Target, molybdopterin synthase catalytic subunit 1 from bacteria: MAISAPVVLCHLTREPINEVAVREAVAAPECGAVAIFAGVVRNHSRGREVRYLEYEAYEPMALKQMQRIAEEAAQRWGARVAMVHRLGRMDVGETSVFIAVATPHREQAFEACRWCIDTLKERVPIWKKEICPDGTYWIEGDEAVRSVE

Starting binder, a nanobody: QVQLVESGGGSVQAGGSLRLSCAASGNISSIKAMGWFRQGPGKEREGVASIFVRDGEAYYTDSVKGRFTISQDNAKNTIYLQMNSLKPEDTAMYFCAGWAVYRRSSGDPIRKFYWGRGTQVTVSS

This is the structural model for those sequences.
């Protein structure tokens, strides 16, 4: 029997992520486990209060790399995969990335979901700016405060 | 640290061509992707083209597809942007950018983004 496309959803969006819809999209009768990773904006980074975040990307490259990651995870673990990353401004408490992985059994779901987020951070050219109350910002992984450009 | 140096900007008539270069130096082994952004007068910065260093696969924003080509020379740690069929709307400061991934001793990735100083491209109608 032919199996439907295992990469169910792979998306970059400037809208809030519909987490329920993403979670429901990976569901299948043969899958008894779903693992989820949600990356959430925190109120503090490197000793500084964070007012809000902005995410940017090389968008066509980022999307293609996300698709490849989802495809690799689907093939390696027999998984149904959804992967959504939000771009633009988002406030503390909002979800910046949501990954759902459905598999027959829980071990593969956890392994694949963990691998997806770790690999996304290594291969997908998405970066964030953390904007402080005084209007200064810094880019992920950088301790220096700098202006845009 | 990584340094990115652009060259090849200038003025050209609509329909003309220019080729930009961006040479990377410093701790370049961790660079995973490079590309070009541009910022026109009074406009926000936008991505133009990018290339994944490992396999040379290139990506473009829709407004430049078919006209611009990004490429790399691994031996020289340099990327190029060939810009053909230039339009006045392509007038902008063009910035080379590099995306690097390093690892902490814990194994956690550290991601850094590098910018060049920019090179001006002006397309007259």
């Amino acid at each position: 029997m032919a199996i439907s496309a295992p990469v169910v959803l792979c998306h970059l969006t400037r809208e809030p992520i519909n987490e329920v819809a993403v979670r429901e999209a990976v569901a299948a009768p043969e899958c008894g486990a779903v693992a989820i990773f949600a990356g959430v904006v925190r109120n503090h980074s490197r000793g500084r209060e964070v007012r809000y975040l902005e995410y940017e990307a090389y968008e066509p490259m980022a999307l293609k790399q996300m698709q490849r990651i989802a495809e690799e995870a689907a093939q390696r673990w027999g998984a149904r995969v959804a992967m959504v990353h939000r771009l633009g401004r988002m406030d503390v408490g909002e979800t910046s990335v949501f990954i759902a992985v459905a598999t027959p059994h829980r071990e593969q779901a956890f392994e694949a979901c963990r691998w997806c987020i770790d690999t996304l951070k290594e291969r997908v050219p998405i970066w964030k700016k953390e904007i402080c109350p005084d209007g200064t910002y810094w880019i992920e992984g950088d301790e220096a405060v700098r202006s845009v450009e | 640290q990584v340094q990115l140096v652009e060259s090849g900007g200038g003025s050209v008539q609509a329909g003309g061509s220019l080729r930009l270069s961006c040479a990377a130096s410093g701790n370049i082994s961790s660079i995973k992707a490079m590309g070009w952004f541009r910022q026109g007068p009074g406009k926000e910065r936008e991505g133009v083209a990018s290339i994944f260093v490992r396999d040379g696969e290139a990506y473009y924003t829709d407004s430049v597809k078919g006209r611009f080509t990004i490429s790399q020379d691994n031996a020289k740690n340099t990327i190029y942007l060939q810009m053909n069929s230039l339009k006045p709307e392509d007038t902008a400061m063009y910035f080379c950018a590099g995306w690097a991934v390093y690892r902490r001793s814990s194994g956690d990735p550290i991601r850094k983004f590098y910018w060049g100083r920019g090179t001006q491209v002006t397309v007259s109608s």

The site comprised target strand residues including E56, I126 and W127, a helical patch spanning P60 to R68, the helical K121 and E122, and loop residues including Y58, V124, P125 and E140. Nanobody numbering is sequential along the chain. All structures and outcomes were computed from modelled interfaces, and none was measured. Each variant was compared with the baseline, the best design up to that point. Mutated positions belong to the binder, and their contact partners to the target.

The first variant, S50R, replaced a CDR2 serine that lay against Y58 and M61. Its predicted hold on the target was far looser than the baseline's. No reliable pose emerged, suggesting that a long, charged side chain could not be accommodated beside these largely nonpolar residues.

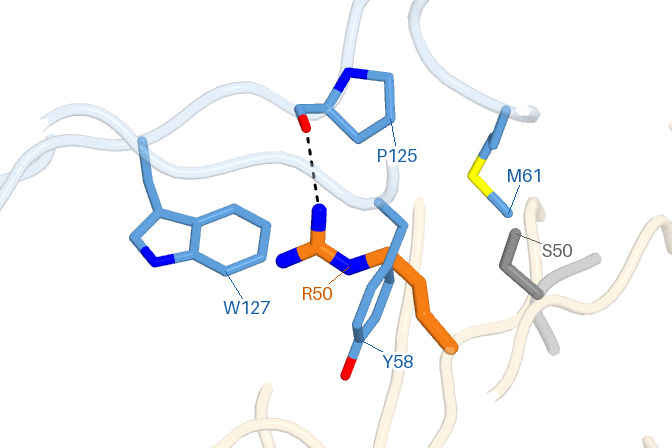
S50R beside Y58, M61, P125 and W127, with the old side chain gray, the new one orange and target residues blue. Each close-up shows one of several predicted models, with close polar atoms joined by dashes; the text follows the consensus of the predictions, so the two can differ.

S50V put a branched, nonpolar residue in place of the same serine. The change was predicted to hurt binding. Valine still touched Y58 and M61, but the pose shifted and, despite new CDR3 contacts, the backbone hydrogen bonds from binder G35 and A97 to Y58 were lost. Even modest extra bulk appeared to unseat the binder.

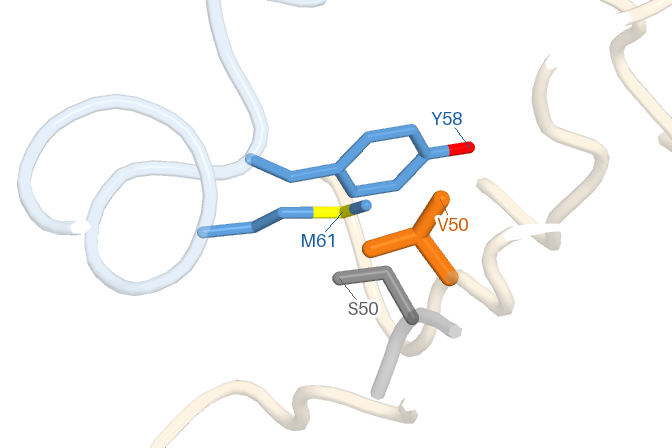
S50V with target Y58 and M61.

P109D/R111D altered CDR3, where the proline rested on E122 and the arginine lay against K121 and formed a salt bridge with E140. The pair left the modelled hold much looser. No pose could be assigned with confidence. Repulsion from the target glutamates was plausible, although the effects of the two mutations could not be separated.

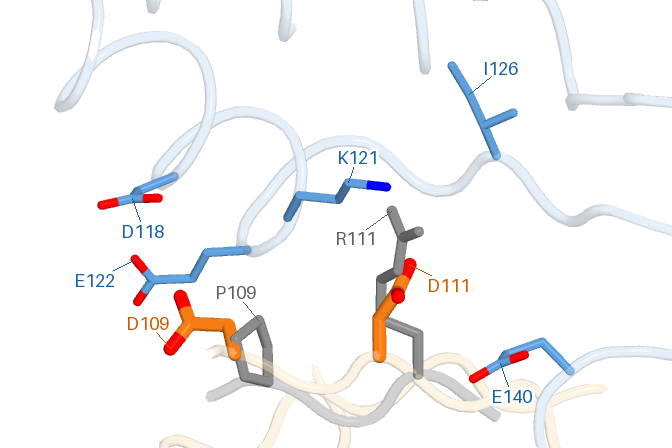
P109D/R111D with target D118, K121, E122, I126 and E140.

S50Y exchanged the serine next to Y58 and M61 for an aromatic residue. Relative to the baseline, it made the predicted interaction weaker. Tyrosine touched M61 and P125 and hydrogen-bonded to the R123 backbone, but the binder moved and its G35 lost the bond to Y58. Again, the position seemed short of room.

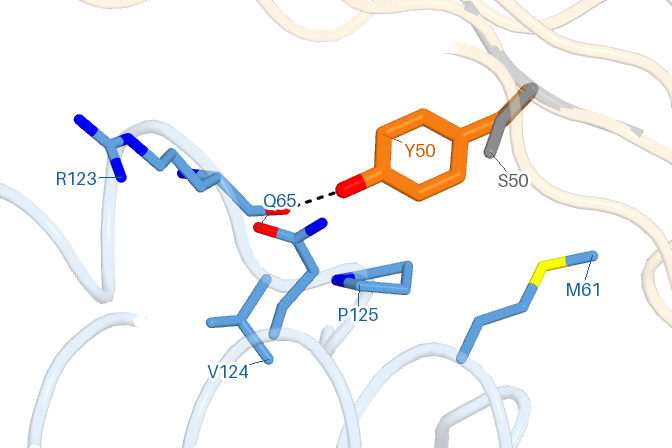
S50Y near target M61, R123 and P125, with the old binder laid onto the new pose.

W99H concerned a CDR3 tryptophan that covered E122, R123, V124 and P125. It was expected to hurt binding. Histidine retained only P125, and its smaller, more polar ring probably covered this surface too poorly for new backbone bonds from binder R111 to compensate.

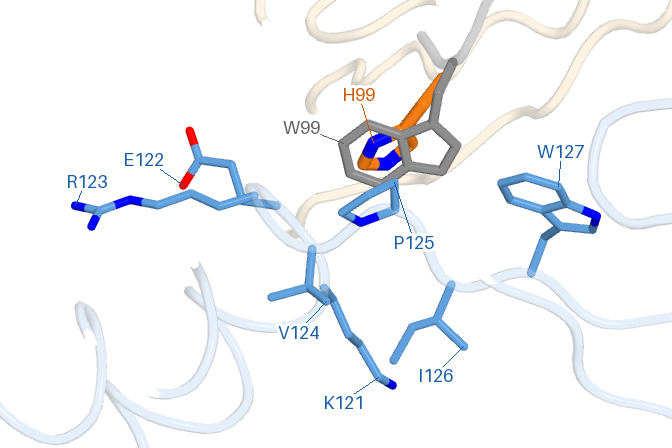
W99H with the target stretch from K121 to W127.

R104Y replaced a CDR3 arginine with no persistent target contact. The predicted hold was neither appreciably firmer nor looser, and the starting design remained the baseline. Tyrosine likewise found no lasting partner, consistent with a peripheral position.

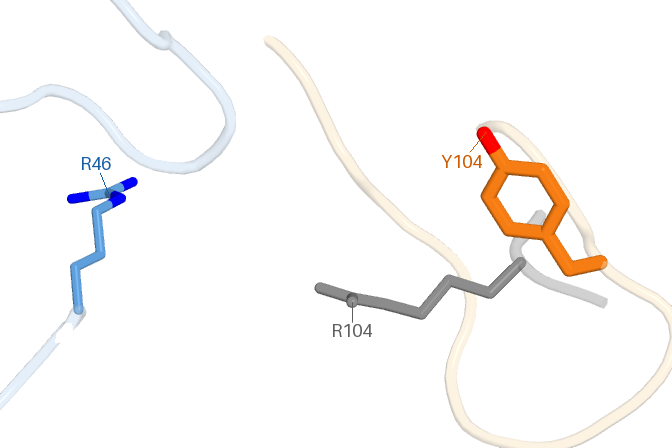
R104Y with target R46.

Y59F removed the hydroxyl from a CDR2 ring lying on P60, M61 and K64. The change helped predicted binding and became the baseline. The contacts were unchanged and so did not explain the gain, though a less polar ring may have suited the proline, the methionine and the aliphatic part of the lysine.

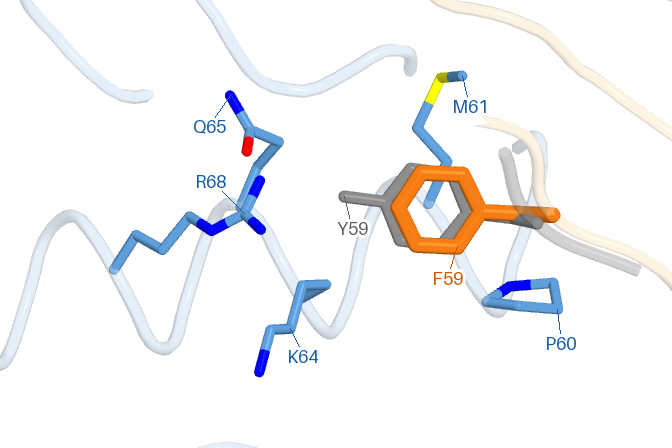
Y59F with target P60, M61, K64, Q65 and R68.

R111Q substituted a neutral, polar residue for the arginine that touched K121 and paired with E140. It left the computed hold about as it was and was not retained. Glutamine gave up the salt bridge but hydrogen-bonded to the backbone of K121 and V124, suggesting that such bonds could stand in for the charge pair.

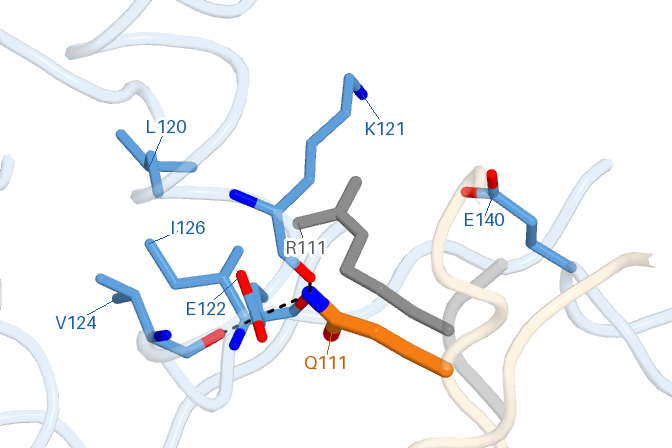
R111Q with target K121, V124, I126 and E140.

W99F/F113I reduced two CDR3 side chains, the tryptophan spanning E122 to P125 and a phenylalanine resting on W127. Together they made the predicted interaction stronger, and both entered the baseline. F99 lay on V124, P125 and W127, while I113 kept the W127 contact. Binder I110 gained E140 as R111 lost it. A closer nonpolar fit was a possible explanation, but neither mutation could be credited alone.

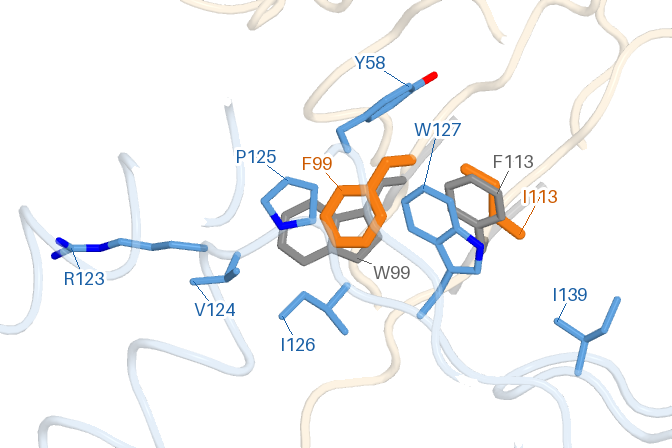
W99F/F113I with target Y58, V124, P125 and W127.

R111I replaced the arginine, which now touched K121 and hydrogen-bonded to the I126 backbone. This mutation was predicted to hurt binding severely. The complex had no dependable pose, perhaps because isoleucine's side chain could not donate the hydrogen bonds available to arginine and glutamine.

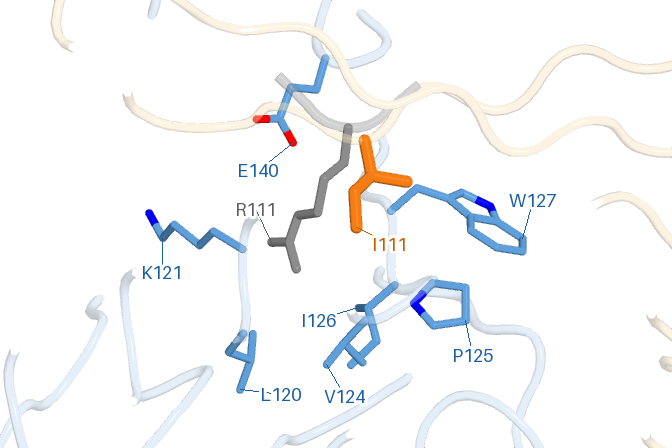
R111I near target K121, V124 and I126, with the variant laid onto the earlier design's pose.

R111L placed leucine, which branches farther from the main chain, at the same contact with K121 and I126. Its modelled hold was far looser than the baseline's. The pose was again unresolved, pointing to missing polar groups more than to side-chain shape.

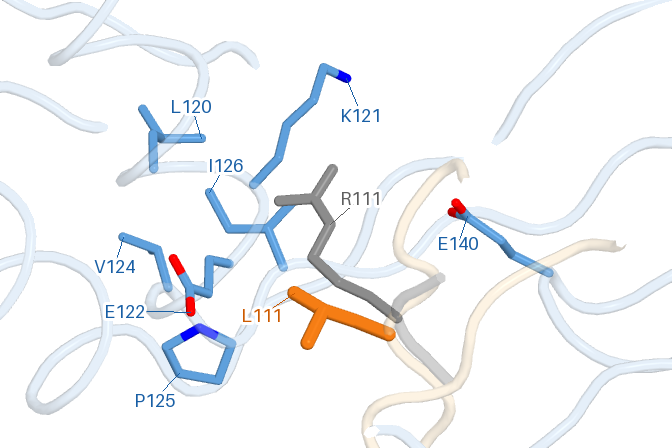
R111L with target K121, V124, I126 and E140.

I110Q/I113L changed the CDR3 isoleucines that touched E140 and W127, respectively. The combination hurt predicted binding greatly. Q110 hydrogen-bonded to the G141 backbone, L113 still met W127, and binder R111 regained its E140 salt bridge while lying close to the like-charged K121. These contacts did not readily explain so large a loss or assign it to either mutation.

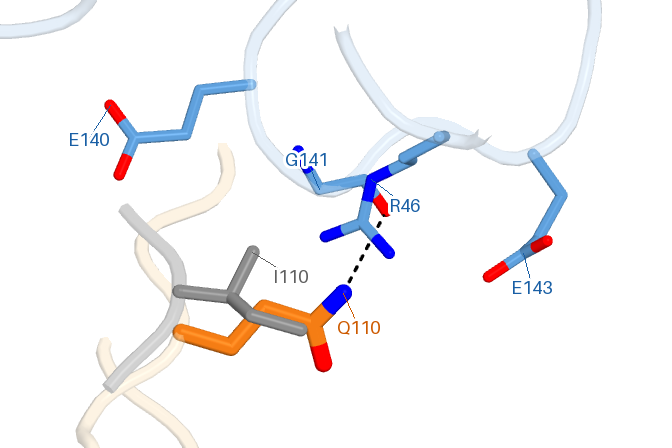
I110Q with target R46, E140, G141 and E143.

F52E introduced an acid in place of a CDR2 ring that contacted M61 and Q65. It left the expected hold essentially unchanged and was not carried forward. Glutamate still touched M61 and hydrogen-bonded to Q65, which may have offset the loss of the ring.

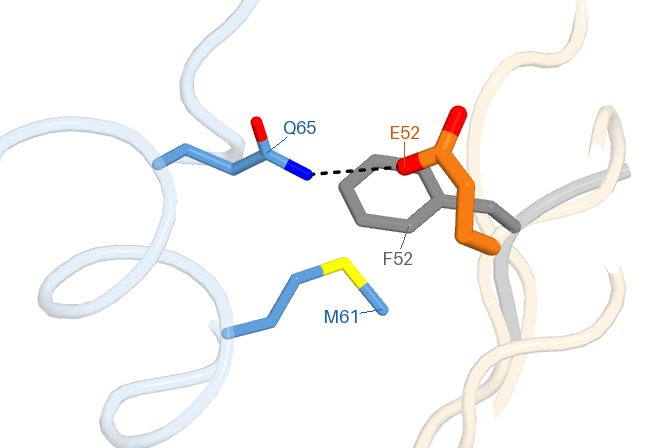
F52E with target M61 and Q65.

A97S added a hydroxyl to a CDR3 alanine whose backbone hydrogen-bonded to Y58. It made the predicted interaction stronger and joined the baseline. Serine preserved that bond, added another through its side chain and packed against Y58, as binder A33 and F99 now also did. The small polar group appeared to complete a snug pocket around the tyrosine.

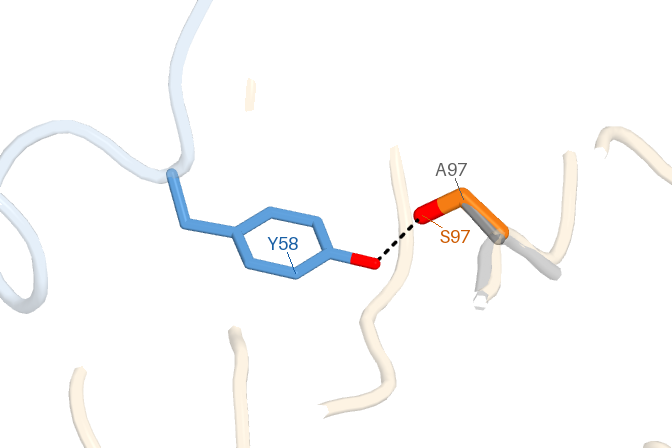
A97S with target Y58.

G35K gave a long, charged side chain to the CDR1 glycine whose backbone also bonded to Y58. It was predicted to hurt binding and was discarded. Lysine touched Y58, but the hydrogen bond disappeared, as did the contacts of binder S50 with Y58, F37 with W127 and R45 with E56. The added bulk probably crowded the pocket.

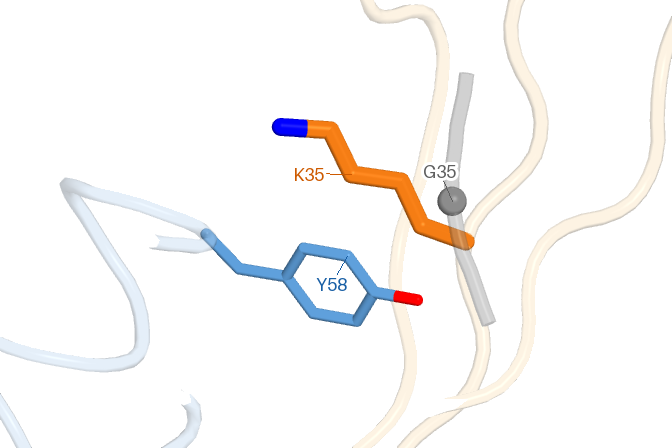
G35K with target Y58.

The best design overall carried Y59F/A97S/W99F/F113I. It had a confidently modelled interface and was predicted to bind far better than the starting nanobody.

Final binder: QVQLVESGGGSVQAGGSLRLSCAASGNISSIKAMGWFRQGPGKEREGVASIFVRDGEAFYTDSVKGRFTISQDNAKNTIYLQMNSLKPEDTAMYFCSGFAVYRRSSGDPIRKIYWGRGTQVTVSS

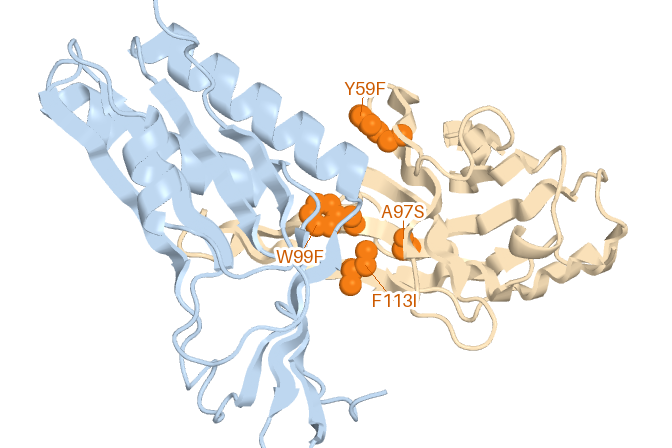
The final complex, with the target pale blue, the binder pale orange and side chains differing from the start as orange spheres.

The predictions favored a binder that enclosed target Y58 with small residues: glycine at 35, serine at 50 and a hydrogen-bonding serine at 97. Around this pocket they favored nonpolar surfaces, with phenylalanine at 59 on P60, M61 and K64, and the pairing of F99 and I113 over V124, P125 and W127. Position 111 appeared to need a long hydrogen-bond donor, arginine or glutamine, able to reach the target backbone between K121 and I126. Binder R45, E57, R103 and K112 formed modelled salt bridges with E56, R68, E122 and D142, though their importance was untested, while positions 52 and 104 each tolerated the substitution tried. The predictions argued against larger residues at 35 or 50, histidine at 99, aliphatic residues at 111, aspartates together at 109 and 111, and the I110Q/I113L combination.